Designing a minibinder against a VOC family protein

A glutamate sits on a loop of our target, offering a negative charge beside a patch of aromatic and aliphatic side chains. The target is a VOC family protein from Actinomycetota, possibly a single domain of it, and we began with a helical minibinder of 89 residues. Every structure and binding effect here was computed, not observed.

The target sequence: MPNELGYVIFYVADVRATVSFFANAFSMAAKFVTPENDYGELDTGSTTLAFAAISLGQDNLATAGGLTPIDAELPPVGASITVVTSDVPGTVSAALAVGGQLYVDPVDKPWGQTVAYIRDPNGILIEVATAVSA

The starting binder: RSLPERLSDMVRSFIEEPGYRMQSPNYIIKVIKRALEDPEVKGSGDVRLVAALEKALEYLENSDKVTEEELLEAMREALEALEEFLRSQ

Predicted structure:
Amino acid sequence: MPNELGYVIFYVADVRATVSFFANAFSMAAKFVTPENDYGELDTGSTTLAFAAISLGQDNLATAGGLTPIDAELPPVGASITVVTSDVPGTVSAALAVGGQLYVDPVDKPWGQTVAYIRDPNGILIEVATAVSA
Amino acid sequence: RSLPERLSDMVRSFIEEPGYRMQSPNYIIKVIKRALEDPEVKGSGDVRLVAALEKALEYLENSDKVTEEELLEAMREALEALEEFLRSQ
């Protein structure tokens, strides 16, 4: 019986602001943000993109030593997510308009994709790419 | 918002949202403990609220020993007690 990738969760300082960034930058549907602003989800299909307050992660992991929050002033942590779009320059522009940071300019790759990298306001690394050609 | 009002929102979100259930138990435990010491709660004499919060706390702290349905029922009882308390204020 295969396991499923159910959630990808990033720990952030301001959950509502982060959900709003992803909704506005990438036209994703916000599913909800709790009244306490400590947890929120985007409606991203079969795998849920979610954000939790840093304190929730620290509380859950306290006995193991907690977690290190992402720092936008440092290079990205060794993880990324990919947003697939038909318009990489336009999507990058929309993300920058709502607080994203350009990390790598859009480049046309020899295999046919256009690929860029941005960071959200927390410093999450986001690849913005066209779909892989059939 | 008051501590009981904040706690009622957290408990409702716990009941309604599976993703929040995964991330929130330790935080909700901390807030329940604060609510049990809250002067408005202690001064009210609301025995039902105190009992419901103590049960929810026990079930959250021992969630490996109860079913999810039992935990959610305790949390619904806590939510109802919180809502009644808030209406009486």
């Amino acid at each position: 019986m295969p396991n499923e990738l159910g959630y990808v969760i990033f720990y952030v300082a301001d959950v509502r602001a982060t959900v709003s960034f992803f909704a506005n930058a990438f036209s994703m549907a916000a599913k909800f943000v709790t009244p306490e602003n400590d947890y929120g989800e985007l409606d991203t299909g079969s795998t849920t993109l979610a954000f939790a307050a840093i304190s929730l992660g620290q509380d859950n992991l306290a006995t193991a030593g907690g977690l290190t929050p992402i720092d936008a002033e440092l290079p990205p942590v060794g993880a990324s997510i990919t947003v697939v779009t038909s318009d990489v320059p336009g999507t990058v522009s929309a993300a920058l308009a709502v607080g994203g940071q350009l990390y790598v300019d859009p480049v046309d790759k020899p295999w046919g994709q256009t690929v860029a990298y941005i960071r959200d306001p927390n410093g999450i690394l986001i690849e913005v790419a066209t779909a892989v050609s059939a | 918002r008051s501590l009981p009002e904040r706690l009622s929102d957290m408990v409702r979100s716990f009941i309604e949202e599976p993703g929040y259930r995964m991330q929130s138990p330790n935080y909700i435990i901390k807030v329940i403990k604060r609510a049990l010491e809250d002067p408005e709660v202690k001064g009210s004499g609301d025995v039902r609220l105190v009992a419901a919060l103590e049960k929810a706390l026990e079930y959250l702290e021992n969630s490996d020993k109860v079913t999810e349905e039992e935990l959610l029922e305790a949390m619904r009882e806590a939510l109802e007690a919180l809502e009644e308390f808030l209406r009486s204020q």

That glutamate is Glu36, and it shares its loop with Thr34, Pro35 and Asp38. The target's strands contribute Tyr7, Ile9, Tyr11, Phe32 and Tyr39, and a helical stretch adds Leu56, Asp59 and Asn60. The binder laid its first helix against the loop and its second across the rest of the site. Each mutant was compared with the parent sequence, meaning the best design up to that point.

We begin with R1K/Y20F, whose predicted effect on binding was negative. In the binder's opening loop, Arg1 had formed a salt bridge with the target's Glu36, which lysine only grazed. In the second helix, phenylalanine kept Tyr20's contacts with the target's Thr34, Asp38 and Tyr39 but had no hydroxyl to hydrogen bond with Asp38. The binder's Tyr27 picked up a bond to that aspartate, while other contacts along the helix slipped. Either change could have been responsible.

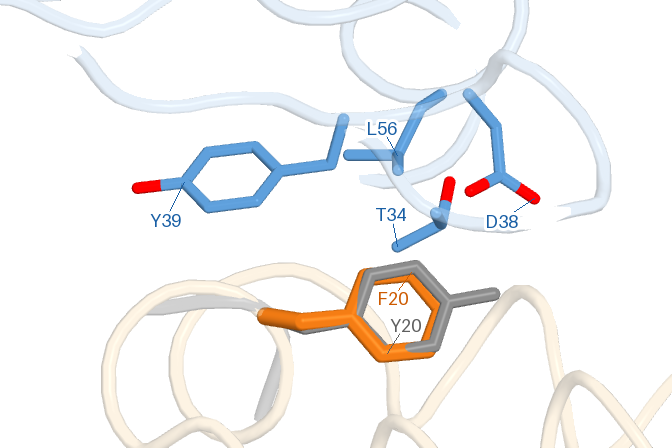
Y20F beside Thr34, Asp38 and Tyr39, with the old side chain in gray, the new one in orange and target residues in blue. These views use one predicted model apiece and draw its polar contacts as dashes; only those that persist from model to model count as bonds in the text.

The E17K/Y20V mutant was predicted to engage the target far less strongly than the parent sequence, and it could not be placed reliably. Glu17, in a binder loop, had rested against the target's Phe32. Its charge was reversed just as position 20 lost both ring and hydroxyl. Valine is plausibly too small to span Tyr20's patch, though the changes were not separated.

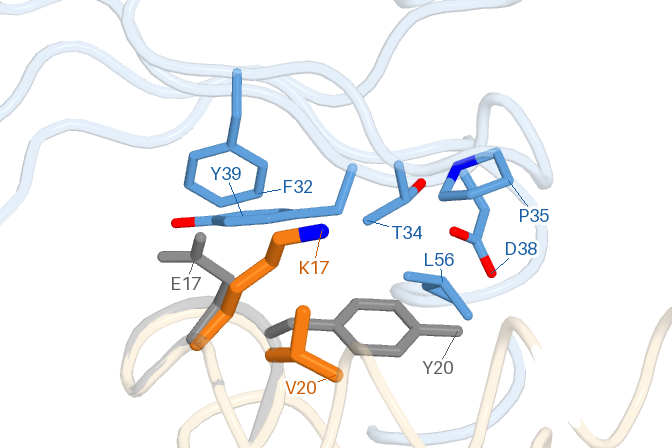
E17K/Y20V laid onto the parent's pose, near the target's Phe32, Thr34, Asp38 and Tyr39.

Adding Y27F/K30L was expected to make binding far weaker, again with no dependable arrangement of the complex. Both positions lie in the binder's second helix, where Tyr27 had touched the target's Leu56 and Lys30 had formed a salt bridge with Asp59. Phenylalanine retains a ring, but leucine has no charge to offer an aspartate.

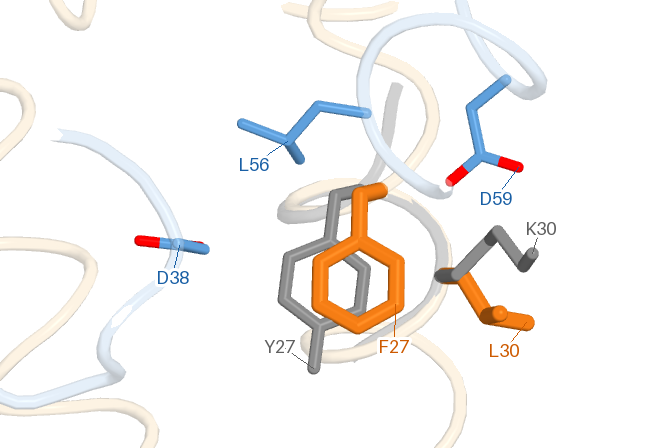
Y27F/K30L laid onto the parent's pose, near the target's Asp38, Leu56 and Asp59.

The computed effect of K30R was about neutral. Arginine preserved the salt bridge with the target's Asp59, suggesting that either long, positive side chain would serve. The parent kept its lysine.

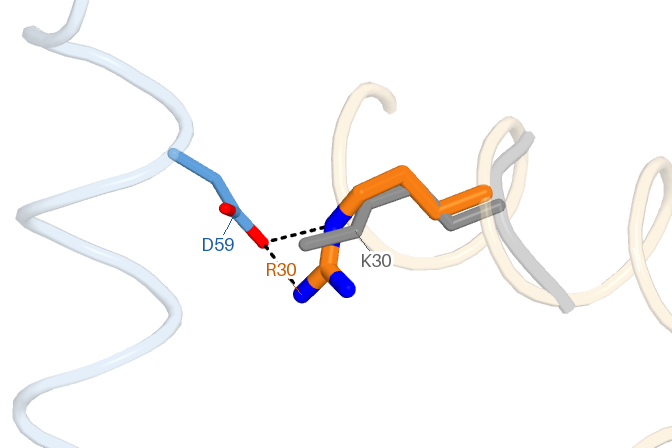
K30R facing the target's Asp59.

The R6Y mutant was modelled as engaging the target far less strongly, and its placement was uncertain. Arg6, in the binder's first helix, had lain against the target's Glu36 and formed a salt bridge with it. A neutral ring cannot replace that charge pairing, which probably explains the loss.

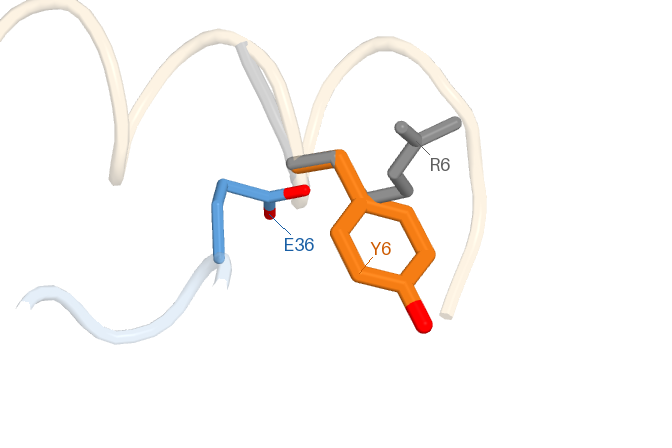
R6Y laid onto the parent's pose, beside the target's Glu36.

Adding Y27F alone was expected to make binding essentially no different. The ring still met the target's Leu56, which the binder's Gln23 now touched too. So the hydroxyl looked dispensable, and the earlier Y27F/K30L result pointed toward the loss of Lys30. We were still on the starting sequence.

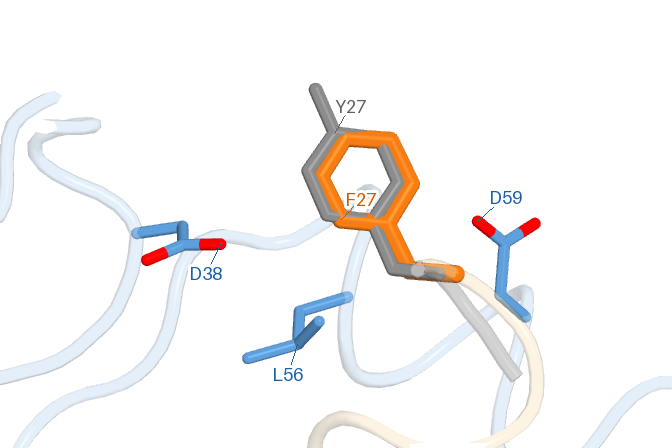
Y27F among the target's Asp38, Leu56 and Asp59.

The predicted effect of Q23T was strongly negative, leaving no trustworthy model of the complex. From the binder's second helix, Gln23 had reached the target's Ile9, Tyr11 and Tyr39, with a hydrogen bond to Tyr11 and a backbone hydrogen bond to Asn60. Threonine is shorter and branches right beside the backbone, so it may have both underfilled this pocket and unsettled the helix.

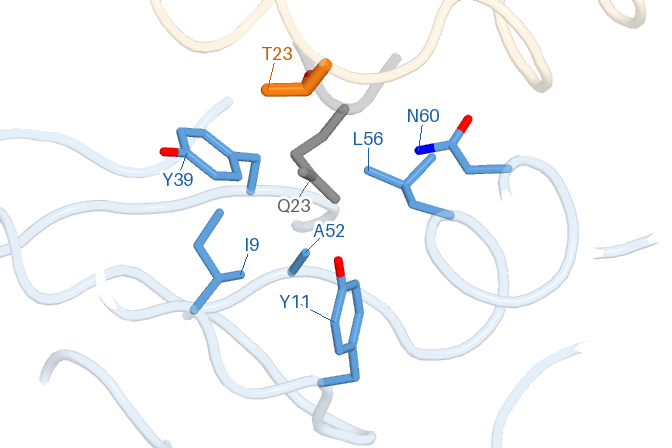
Q23T laid onto the parent's pose, among the target's Ile9, Tyr11, Tyr39 and Asn60.

The E17Y mutant was predicted to engage the target more strongly, and it became the parent sequence. Like the glutamate before it, tyrosine lay against the target's Phe32, but it presumably offered that ring a broader, less polar surface. Elsewhere, the binder's Arg6 sat less snugly against Glu36 while keeping its salt bridge.

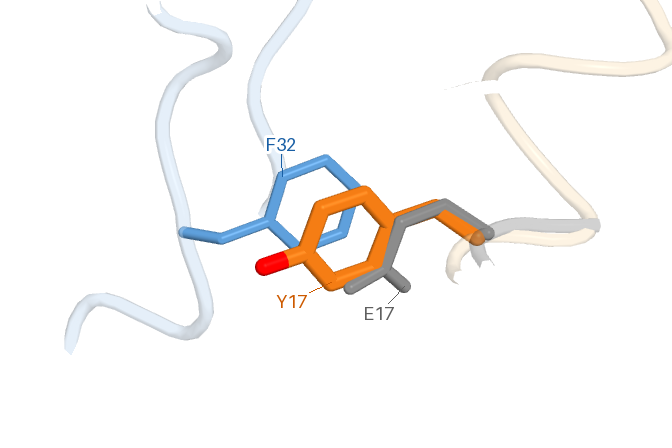
E17Y against the target's Phe32.

Adding Y17R to this parent was expected to leave binding about the same. Arginine also rested on the target's Phe32, and its long chain and flat, charged tip are well suited to lying along a ring. Apparently the position did not require an aromatic residue, though Tyr17 stayed.

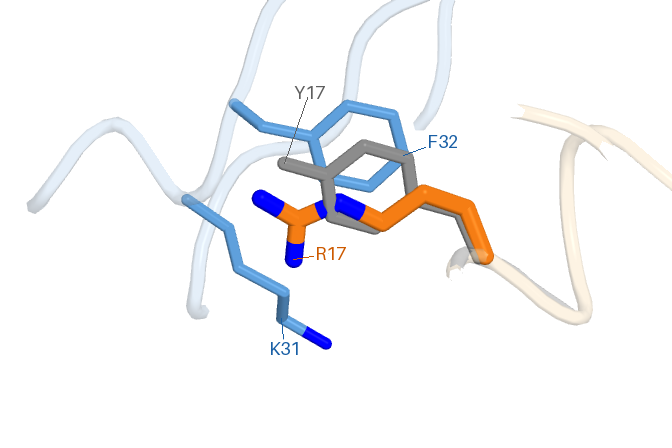
Y17R near the target's Lys31 and Phe32.

The modelled effect of M10H/N26Q was strongly negative. In the binder's first helix, histidine touched the target's Glu36 as Met10 had. In the second, the longer glutamine touched Asp59 and Asn60 but lost Asn26's hydrogen bond to Asn60. The binder's Arg6 also lost its salt bridge, and Asp9 came away from the target's Pro35. With both helices affected, we cannot blame either change alone.

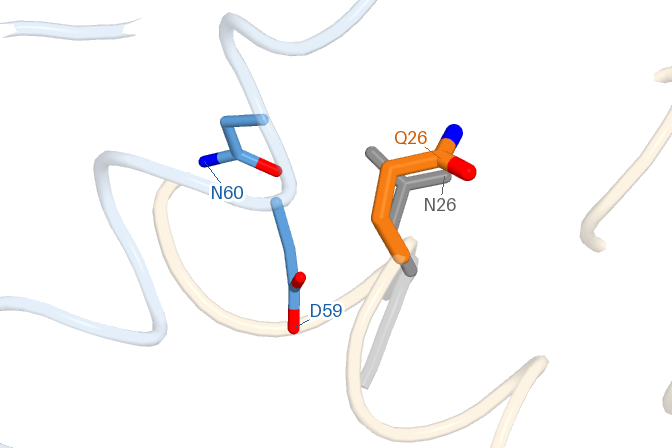
N26Q beside the target's Asp59 and Asn60.

The Y27K mutant was computed to engage the target more strongly, and it was carried forward. Lysine kept the tyrosine's contact with the target's Leu56, reached Glu36 and formed a salt bridge with Asp38, while the binder's Gln23 gained contact with Leu56. Lysine seems to suit this boundary twice over, with a hydrocarbon stem for the leucine and a positive tip for the acidic loop.

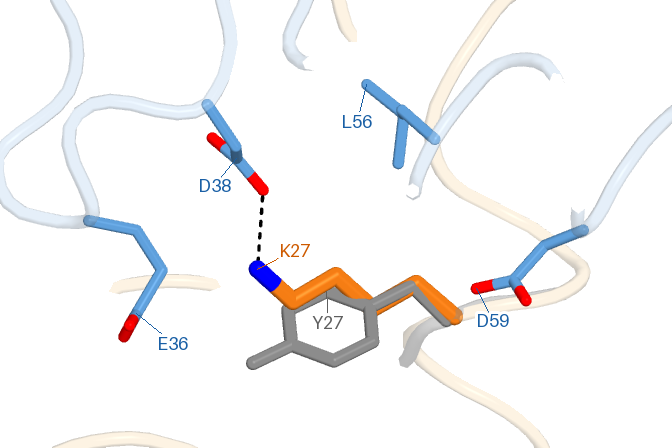
Y27K among the target's Glu36, Asp38 and Leu56.

Adding R6Y to the new parent was expected to make binding far weaker. This time the model showed tyrosine touching the target's Glu36, with the salt bridge gone and the binder's Asp9 parted from Pro35. Contact without charge appeared insufficient, even with Lys27 nearby.

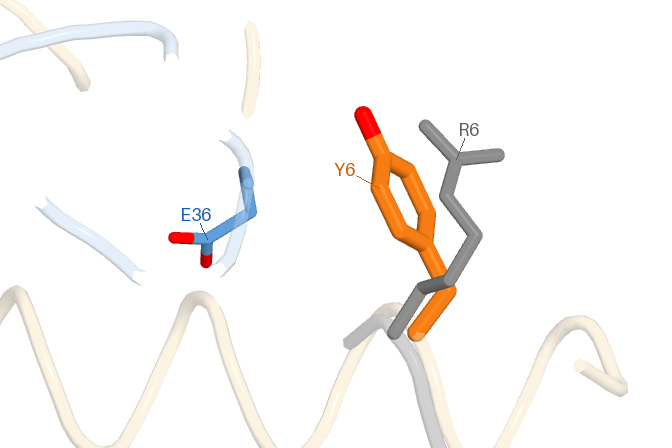
R6Y next to the target's Glu36.

The predicted effect of D9M was negative. Methionine, in the binder's first helix, touched the target's Pro35 just as aspartate had. The contacts do not explain the drop.

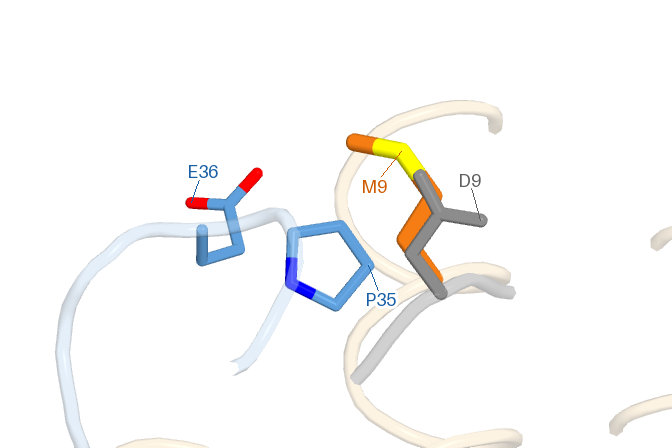
D9M near the target's Pro35 and Glu36.

The D9N mutant was modelled as engaging the target about as strongly as the parent sequence. Asparagine kept the contact with the target's Pro35 and added a hydrogen bond to Glu36, while the binder's Arg6 and Ser13 settled against Glu36 and Thr34, respectively. Those extra contacts brought no clear predicted gain, and Asp9 remained.

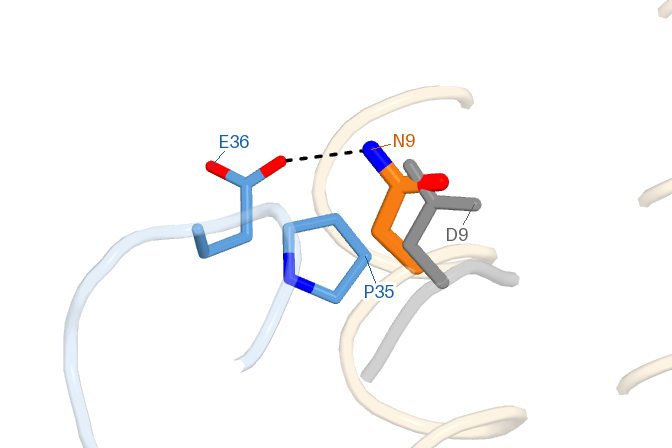
D9N beside the target's Pro35 and Glu36.

Adding M10E was expected to make binding far weaker. Glutamate still touched the target's Glu36, but where methionine had been neutral, it put a negative charge close to both Glu36 and Asp38. Repulsion is the likely reason.

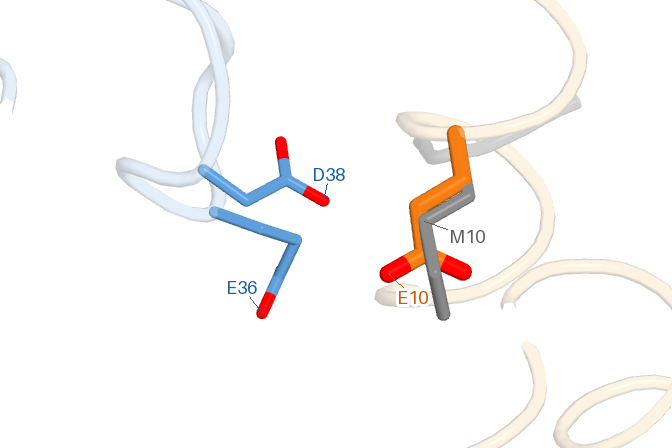
M10E facing the target's Glu36 and Asp38.

The computed effect of Q23L/L82F was positive, and this mutant became the parent sequence. Leucine gave up the hydrogen bond to the target's Tyr11 but kept the contacts with Ile9, Tyr39 and Leu56, along with the backbone bond to Asn60. The binder's Ser13 also met the target's Thr34. Position 82, in the binder's fifth helix, had no consistent contact with the target before or after. Leucine plausibly suits this largely nonpolar pocket, but Phe82 could have acted through the binder's fold, so the credit belongs to the pair.

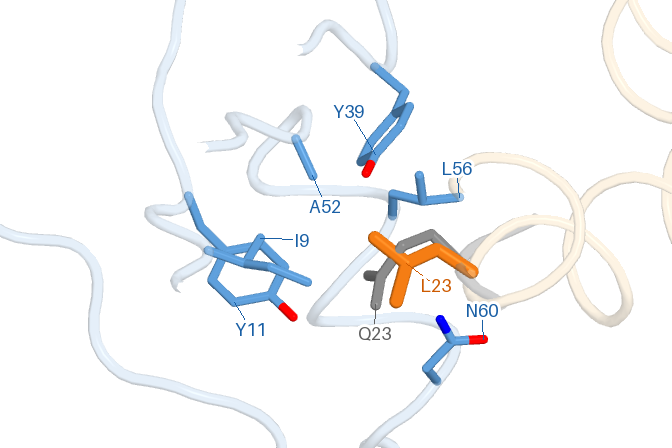
Q23L among the target's Ile9, Tyr11, Tyr39, Leu56 and Asn60.

The Y17D mutant was predicted to engage the target less strongly. Aspartate still touched the target's Phe32, but the binder's Ser13 lost Thr34. A short, acidic side chain probably covers that ring poorly compared with tyrosine or arginine, and Tyr17 was retained.

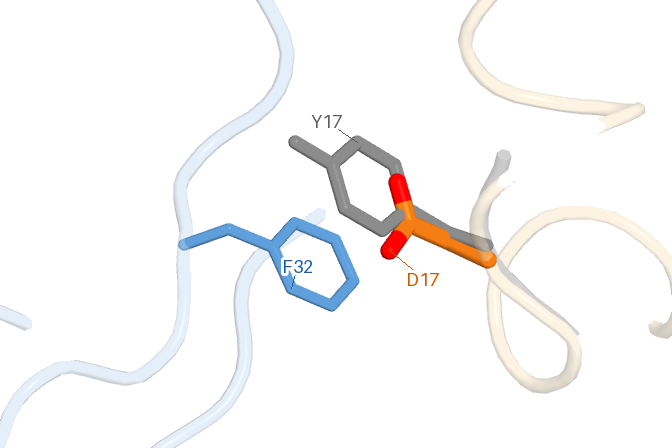
Y17D against the target's Phe32.

The best design overall therefore carried E17Y/Q23L/Y27K/L82F. Its predicted binding was far better than that of the starting binder, and its interface was modelled with confidence. In that model, Lys27 formed salt bridges with both Glu36 and Asp38 of the target.

The final binder: RSLPERLSDMVRSFIEYPGYRMLSPNKIIKVIKRALEDPEVKGSGDVRLVAALEKALEYLENSDKVTEEELLEAMREALEAFEEFLRSQ

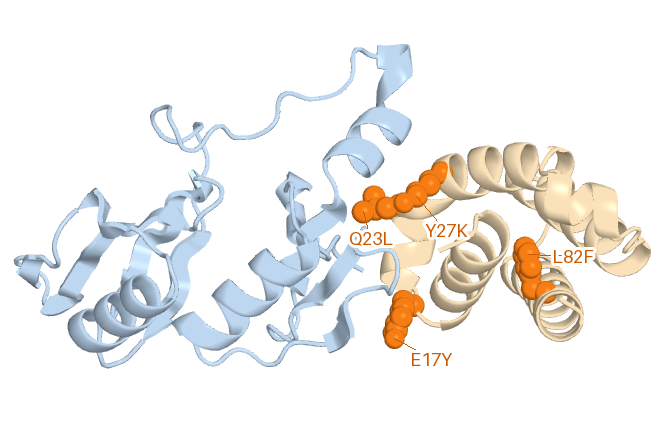
The final complex, with the target in pale blue, the binder in pale orange and the side chains that differ from the start as orange spheres.

So what does this target want? The predictions favor positive charge opposite its acidic residues: arginine at binder position 6 for Glu36, lysine at 27 for Glu36 and Asp38, and lysine or arginine at 30 for Asp59. They favor a large side chain, tyrosine or arginine, at 17 over the target's Phe32, and aspartate or asparagine at 9 beside Pro35. Leucine at 23 suited the pocket of Ile9, Tyr39 and Leu56, though it was only tried together with Phe82. The binder's Tyr20 and Asn26 look worth keeping for their hydrogen bonds to Asp38 and Asn60, with the caution that neither was changed alone.

The predictions argue against trading away the charge at binder position 6 and probably at 30, and against an acid at 10, where methionine served, or at 17. They also disfavor methionine at 9 and threonine at 23.